# Editing a nanobody against a Sphingomonas toxin

The target was a toxin from Sphingomonas, possibly a single domain of it.

Target sequence: MRLELSREAQADLDDIRDYSVAQFGVPRAIAYLDAVEQAFRRVLDFPEIGAVRPELAGVRSLGCQQHRLFYTVDGETIRIVRILHKAMDVEQWL

Starting nanobody, numbered sequentially along the chain: QVQLVESGGGLVQAEGSLRLSCLVSGDFSGAYLLGWYRQAPGKQREFVARIWKYGVTNYADSVRGRFTISKDNSKKTLYLQMGSLQPEDTAVYYCRLESIRSYWGQGTQVTVSS

Backbone model:
Amino acid sequence: MRLELSREAQADLDDIRDYSVAQFGVPRAIAYLDAVEQAFRRVLDFPEIGAVRPELAGVRSLGCQQHRLFYTVDGETIRIVRILHKAMDVEQWL
Amino acid sequence: QVQLVESGGGLVQAEGSLRLSCLVSGDFSGAYLLGWYRQAPGKQREFVARIWKYGVTNYADSVRGRFTISKDNSKKTLYLQMGSLQPEDTAVYYCRLESIRSYWGQGTQVTVSS
Repeated sequence: MRLELSREAQADLDDIRDYSVAQFGVPRAIAYLDAVEQAFRRVLDFPEIGAVRPELAGVRSLGCQQHRLFYTVDGETIRIVRILHKAMDVEQWL
Repeated sequence: QVQLVESGGGLVQAEGSLRLSCLVSGDFSGAYLLGWYRQAPGKQREFVARIWKYGVTNYADSVRGRFTISKDNSKKTLYLQMGSLQPEDTAVYYCRLESIRSYWGQGTQVTVSS
């Protein structure tokens, strides 16, 4: 399995970093980003770990801290589509 | 406080190989993400490859299967092994380190002749 990030997911990650530094300071922001990497590892190891999102064809989601990873699995590729805060309306942002 | 120095660029014929290195001075252990970007003349800087703190990697589609990113924490060095090089890989290659802010190297020129 290999990992890809969409342009949107990369922007989401940059936003998470910047917000976390501003709100919680450097040590907590780094720990949060470490947790995001561990979530990527879990999906790579177990592609079906995320909950199926029937309203979003082919998309699964996995909780990570206060965010959800939204991803697709196509052959040997896991594509992270978005990383959205749990309070966001999925239909509006996907 | 953090400096990045790329090396290993040069002129190579198509289908050739190069290995880029990026030496980090300063706190390498605090970085959660390291990567390579490139900028061809007249184009915007584009993502090439990244490696996360605990070894997760991802690549741009254009380099997948030809380039390999790696790091050696003890040497504070990031690597890009580039194989099957094509003229469209010609660019200045930049090392990037992410911690509380982004740090960039000065770049190293890679030129692939046909």

All structures and outcomes here were computed, with each edit judged by a predicted interface score and nothing measured at the bench.

## Step 1: G55V

Gly55 in the binder's CDR2 made a backbone hydrogen bond to target Glu37. Valine was inferior by the score, so the starting design remained the parent (the best design so far). The variant could not be placed confidently on the target, perhaps because the loop needed glycine's small size or backbone freedom.

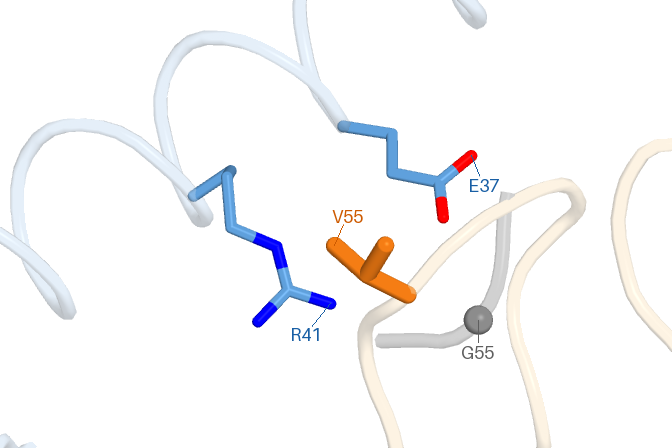
G55V laid onto the parent's pose near target Glu37 and Arg41, with the old residue gray, the new one orange and the target blue. Throughout, dashed lines are the polar contacts of just the one model drawn; the text goes by what most predictions agree on, which may be fewer bonds.

## Step 2: Y54L

Binder Tyr54, also in CDR2, rested against target Asp34 and Glu37, with a backbone hydrogen bond to the latter. Leucine came out about level and was not kept. It lost Asp34 but added a backbone bond to target Arg41, while binder Val56 left target Phe40. The gains and losses may have cancelled.

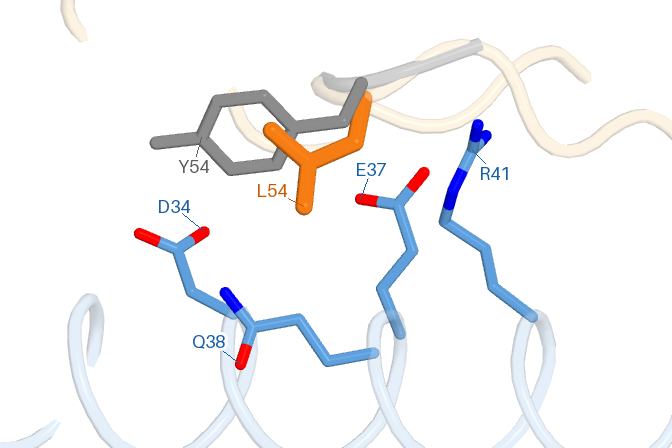
Y54L beside target Asp34, Glu37, Gln38 and Arg41.

## Step 3: W52F

Trp52 in CDR2 sat against target Leu13, Glu37 and Phe40. The score rated phenylalanine superior, and this variant became the parent.

Phe52 kept the same partners. Elsewhere, binder Arg50 reached target Leu5, binder Lys53 settled against target Asp34, and binder Arg96 formed a salt bridge with target Asp14, although binder Val56 lost Phe40. The smaller ring probably covered the same hydrophobic patch while letting its neighbors approach.

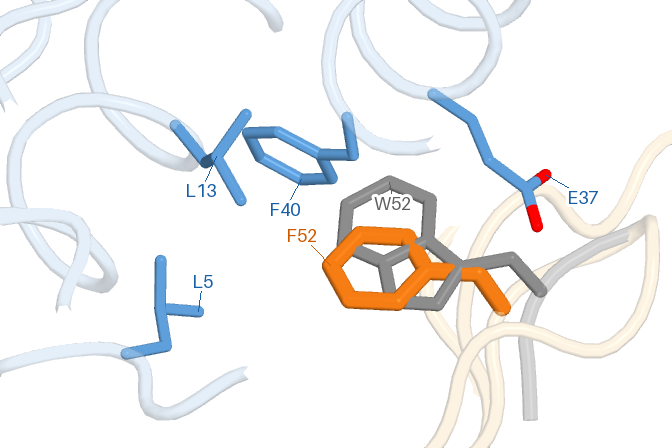
W52F among target Leu5, Leu13, Glu37 and Phe40.

## Step 4: Y32R

Tyr32 in CDR1 lay against target Arg17 and Leu33 and hydrogen-bonded to that arginine. The edit proved far inferior by the score.

Arg32 gained a salt bridge to target Glu37 but placed a positive charge beside Arg17, and binder Tyr54 and Gly55 lost their backbone bonds to Glu37. Repulsion and a disturbed CDR2 likely outweighed the new ion pair.

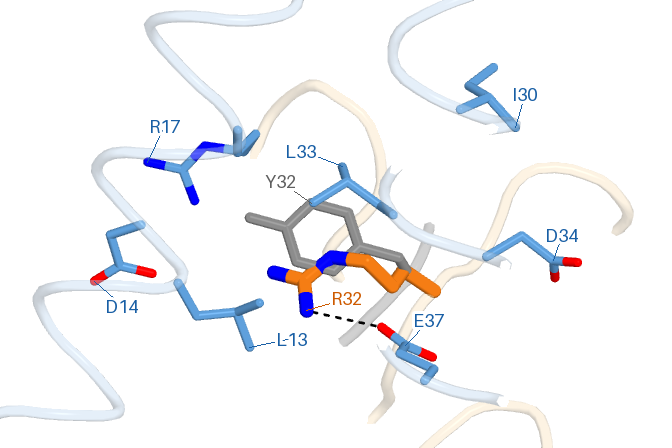
Y32R with nearby target residues, including Arg17, Leu33 and Glu37.

## Step 5: Y54T

In this parent, binder Tyr54 touched target Asp34 and Glu37 and made backbone bonds to Glu37 and Arg41. Threonine was far inferior. No reliable pose emerged, so contacts could not explain the result, though a short side chain branched at its beta carbon may have suited the loop poorly.

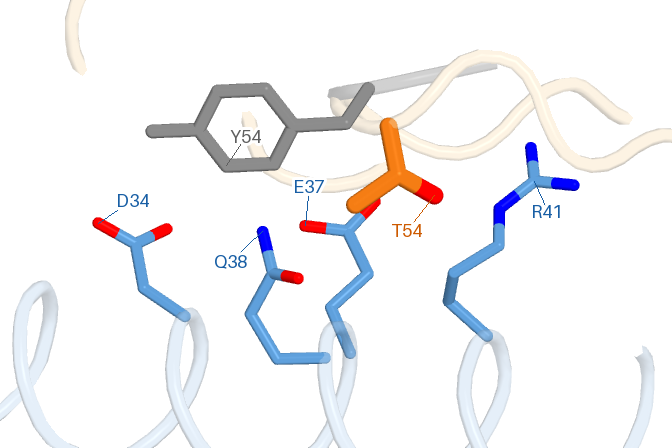
Y54T near target Asp34, Glu37, Gln38 and Arg41.

## Step 6: L33Y

The binder's own Leu33, in CDR1, only grazed target Gln10. By the score, tyrosine was inferior. It found no stable target partner, and binder Arg50, Arg96 and Ser102 lost contacts with target Leu5, Asp14 and Arg17, respectively. The larger ring may have displaced its neighbors.

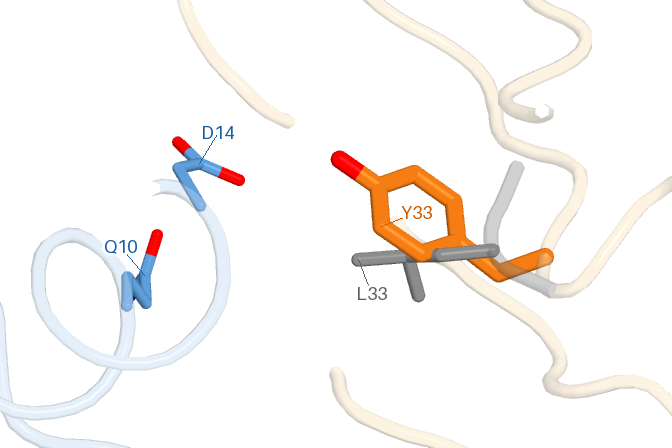
Binder edit L33Y near target Gln10 and Asp14.

## Step 7: V56I

Val56 in CDR2 touched target Glu37 and made a backbone bond to it. Isoleucine was superior and was carried forward with W52F.

Ile56 traded those contacts for packing against target Leu3, Phe40, Arg41 and Leu44, while binder Tyr54 lost its backbone bond to Arg41. The extra carbon apparently reached a largely hydrophobic patch that repaid the lost bonds.

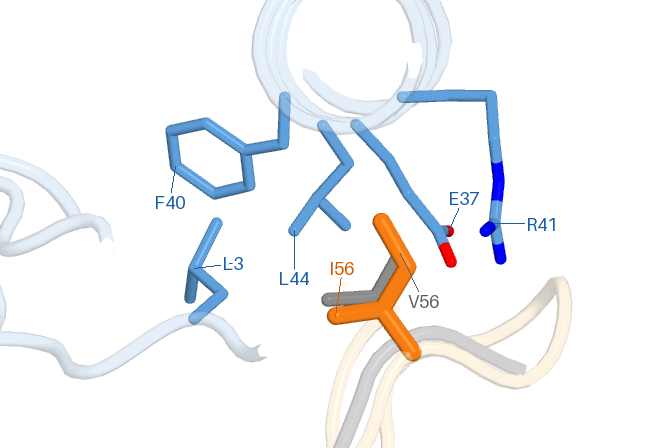
V56I among target Leu3, Glu37, Phe40, Arg41 and Leu44.

## Step 8: Y54L

Leucine was tried again in the new parent, where binder Tyr54 hydrogen-bonded to target Asp34 besides lying against it and Glu37. This time the edit was inferior by the score.

Leu54 held Glu37 and touched target Gln38 but lost Asp34 entirely. Unlike in step 2, it gave up a hydrogen bond without gaining one to target Arg41, which may explain why the same edit fared differently.

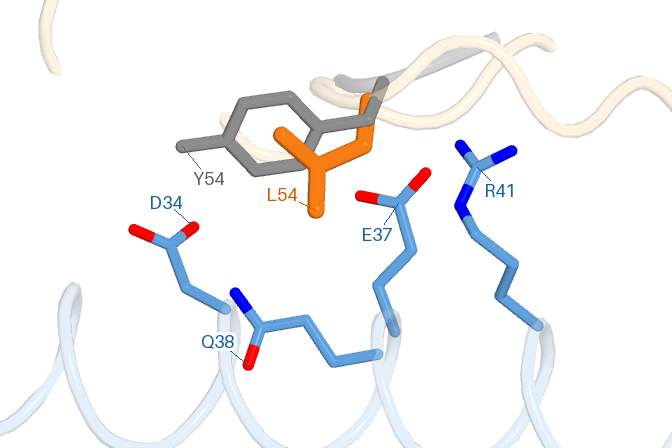
Y54L with target Asp34, Glu37, Gln38 and Arg41.

## Step 9: R50W

Arg50 in CDR2 leaned on target Leu5 and hydrogen-bonded to target Gln10. Tryptophan gave an inferior design. It retained Leu5 but lost the Gln10 bond, and new packing by binder Phe52 and Asn58 on the target's strand seemingly could not compensate.

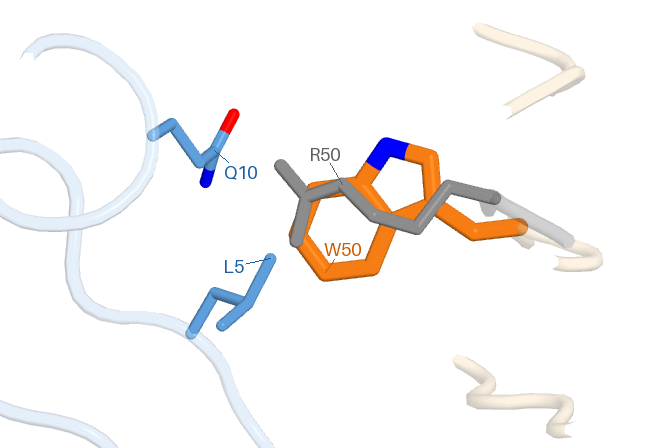
R50W beside target Leu5 and Gln10.

## Step 10: R50I

Isoleucine next replaced the same binder arginine, which spanned target Leu5 and Gln10. The score placed it as inferior to the parent. Ile50 merely brushed Leu5, although binder Phe52 picked up that residue. Both replacements lost the Gln10 bond, suggesting that arginine's long reach and polar tip mattered.

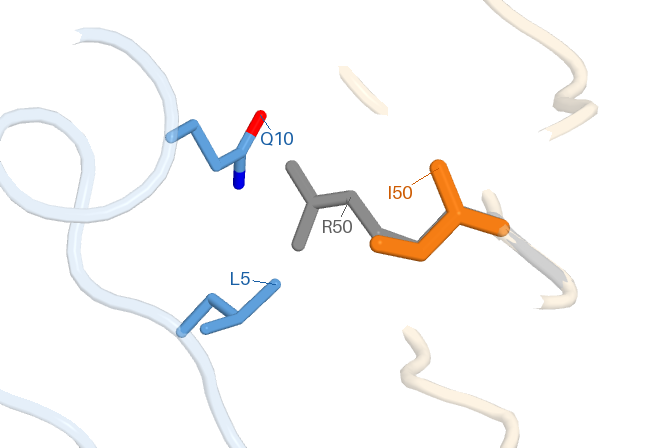
R50I beside target Leu5 and Gln10.

## Step 11: K53R

Lys53 in CDR2 lay against target Asp34, formed a salt bridge with it and made a backbone bond to target Glu37. Arginine was superior by the score and joined the parent.

Its own contacts matched lysine's. Binder Tyr32 gained target Ile30 and binder Ile56 gained a backbone bond to Glu37, while binder Tyr54 lost its hydrogen bond to Asp34. The broader charged group may have seated the loops more favorably.

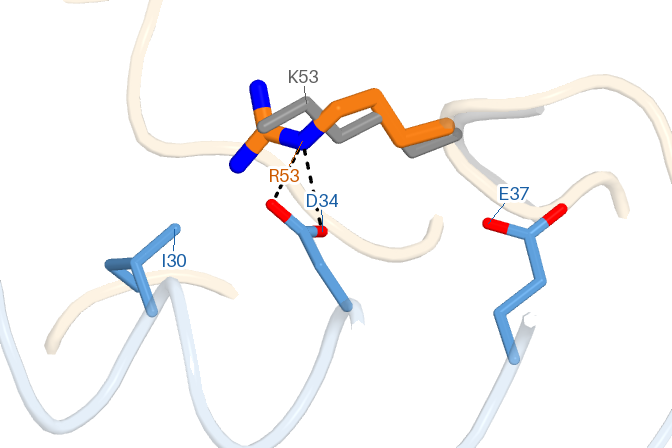
K53R near target Ile30, Asp34 and Glu37.

## Step 12: R101F

Arg101 in CDR3 made only glancing contact with target Arg17. Phenylalanine turned out far inferior. Its contact was just as marginal, but binder Ser99 lost a backbone bond to Arg17. CDR3 may have changed shape, though the contacts hardly explained so large a drop.

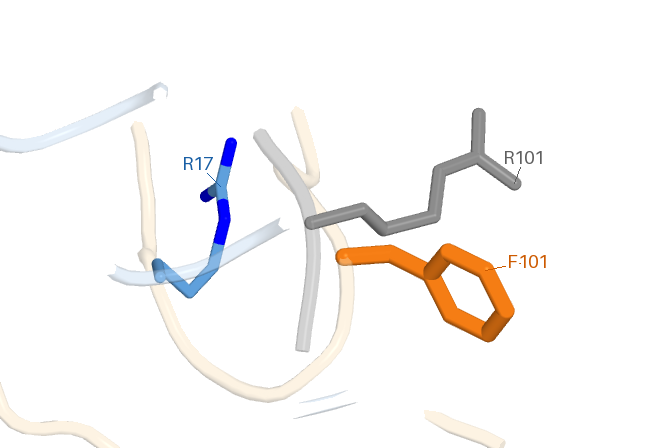
R101F near target Arg17.

## Step 13: Y54I

Binder Tyr54 still rested on target Asp34 and Glu37, with its backbone bond to Glu37. With isoleucine, the design was far inferior by the score.

Ile54 kept only Glu37, binder Arg53 lost its packing against Asp34, and binder Arg50 lost its bond to target Gln10. Isoleucine and threonine both cost more than leucine, which pointed to beta branching as a problem, although the parents differed.

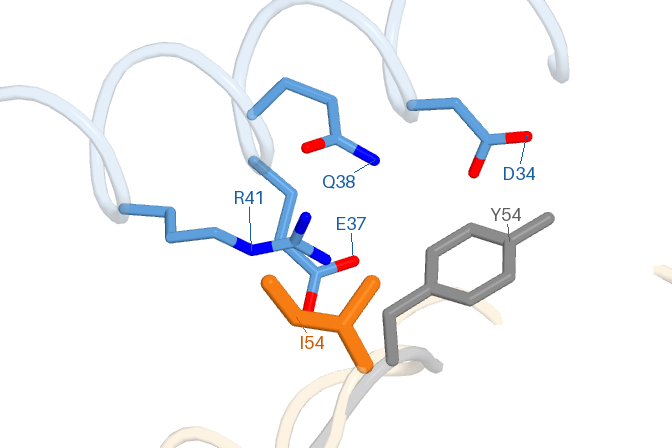
Y54I alongside target Asp34, Glu37, Gln38 and Arg41.

## Step 14: F52Y

This edit added a hydroxyl to binder Phe52, whose ring nestled against target Leu13, Glu37 and Phe40. The result was far inferior, and the prediction settled on no trustworthy pose. Since bulkier tryptophan had fitted here, the likely trouble was a polar ring tip pointing into a hydrophobic patch.

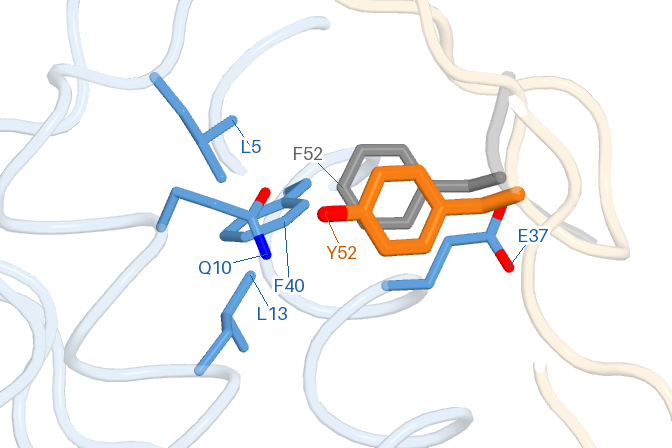
F52Y among target Leu5, Gln10, Leu13, Glu37 and Phe40.

## Step 15: N58D

Asn58 in CDR2 touched target Leu3. Aspartate was superior by the score and was retained.

Asp58 lay along target Leu3 and Glu4 and hydrogen-bonded to the backbone of target Leu5, as binder Arg50 now did too. A carboxylate is a good acceptor for a backbone NH, so it plausibly anchored the binder to this strand and may also have helped position Arg50.

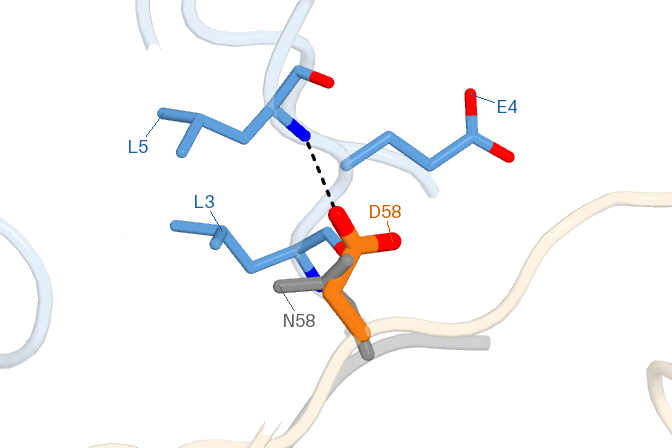
N58D beside target Leu3, Glu4 and Leu5.

## Step 16: T57Q

Thr57 in CDR2 scarcely reached target Leu3. Glutamine was roughly equal by the score, leaving the parent unchanged. It made the same faint contact, suggesting that this side chain contributed little to the interface.

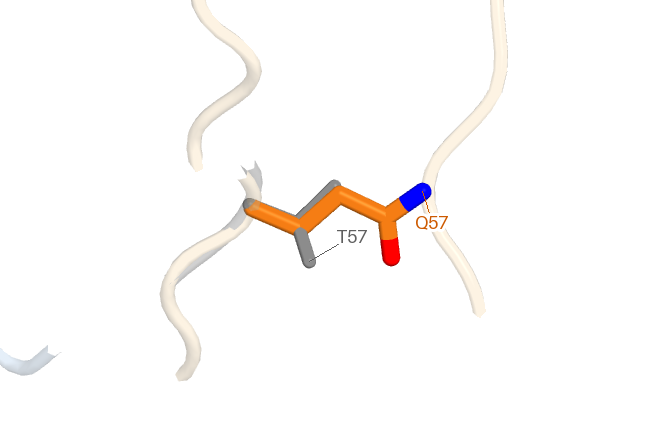
T57Q, with no target residue close enough to be drawn.

## Step 17: R53H

Binder Arg53 held target Asp34 through packing and a salt bridge, and target Glu37 through a backbone bond. Histidine was inferior and was dropped. It kept both partners, but an ordinary hydrogen bond replaced the salt bridge. Being shorter and mostly neutral, it probably complemented Asp34 less well.

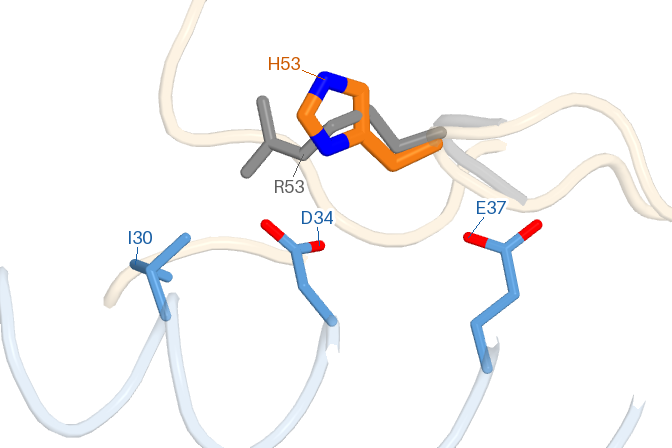
R53H near target Ile30, Asp34 and Glu37.

## The best design and what the target wants

The best design carried W52F/K53R/V56I/N58D, all in CDR2. It was far superior to the start by the score, with a confidently predicted interface.

Final sequence: QVQLVESGGGLVQAEGSLRLSCLVSGDFSGAYLLGWYRQAPGKQREFVARIFRYGITDYADSVRGRFTISKDNSKKTLYLQMGSLQPEDTAVYYCRLESIRSYWGQGTQVTVSS

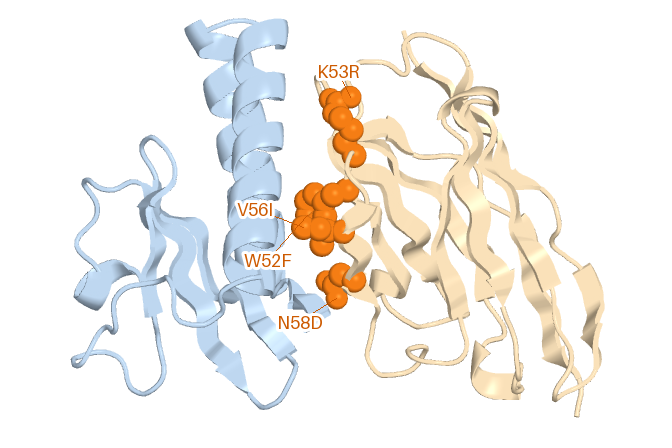
The final complex, with the target pale blue, the binder pale orange and the side chains changed by W52F/K53R/V56I/N58D as orange spheres.

The predictions favored a CDR2 with well-fitted hydrophobic side chains: phenylalanine at 52 against target Leu13 and Phe40, and isoleucine at 56 against target Leu3, Phe40 and Leu44. Around these, they favored arginine at 53 for target Asp34, arginine at 50 for target Gln10, and aspartate at 58 for the backbone of target Leu5. Binder Tyr54 and Gly55, with their backbone bonds to target Glu37, were worth keeping, as was binder Tyr32 against target Arg17. In CDR3, Arg96 and Glu98 formed salt bridges with target Asp14 and Arg17, respectively, though neither was edited.

On the binder, the predictions disfavored a hydroxyl at 52, beta branching at 54 or 55, hydrophobic replacements at 50, histidine at 53 and a positive charge at 32. They also disfavored the aromatic rings tried at 33 and 101, even though those positions hardly met the target.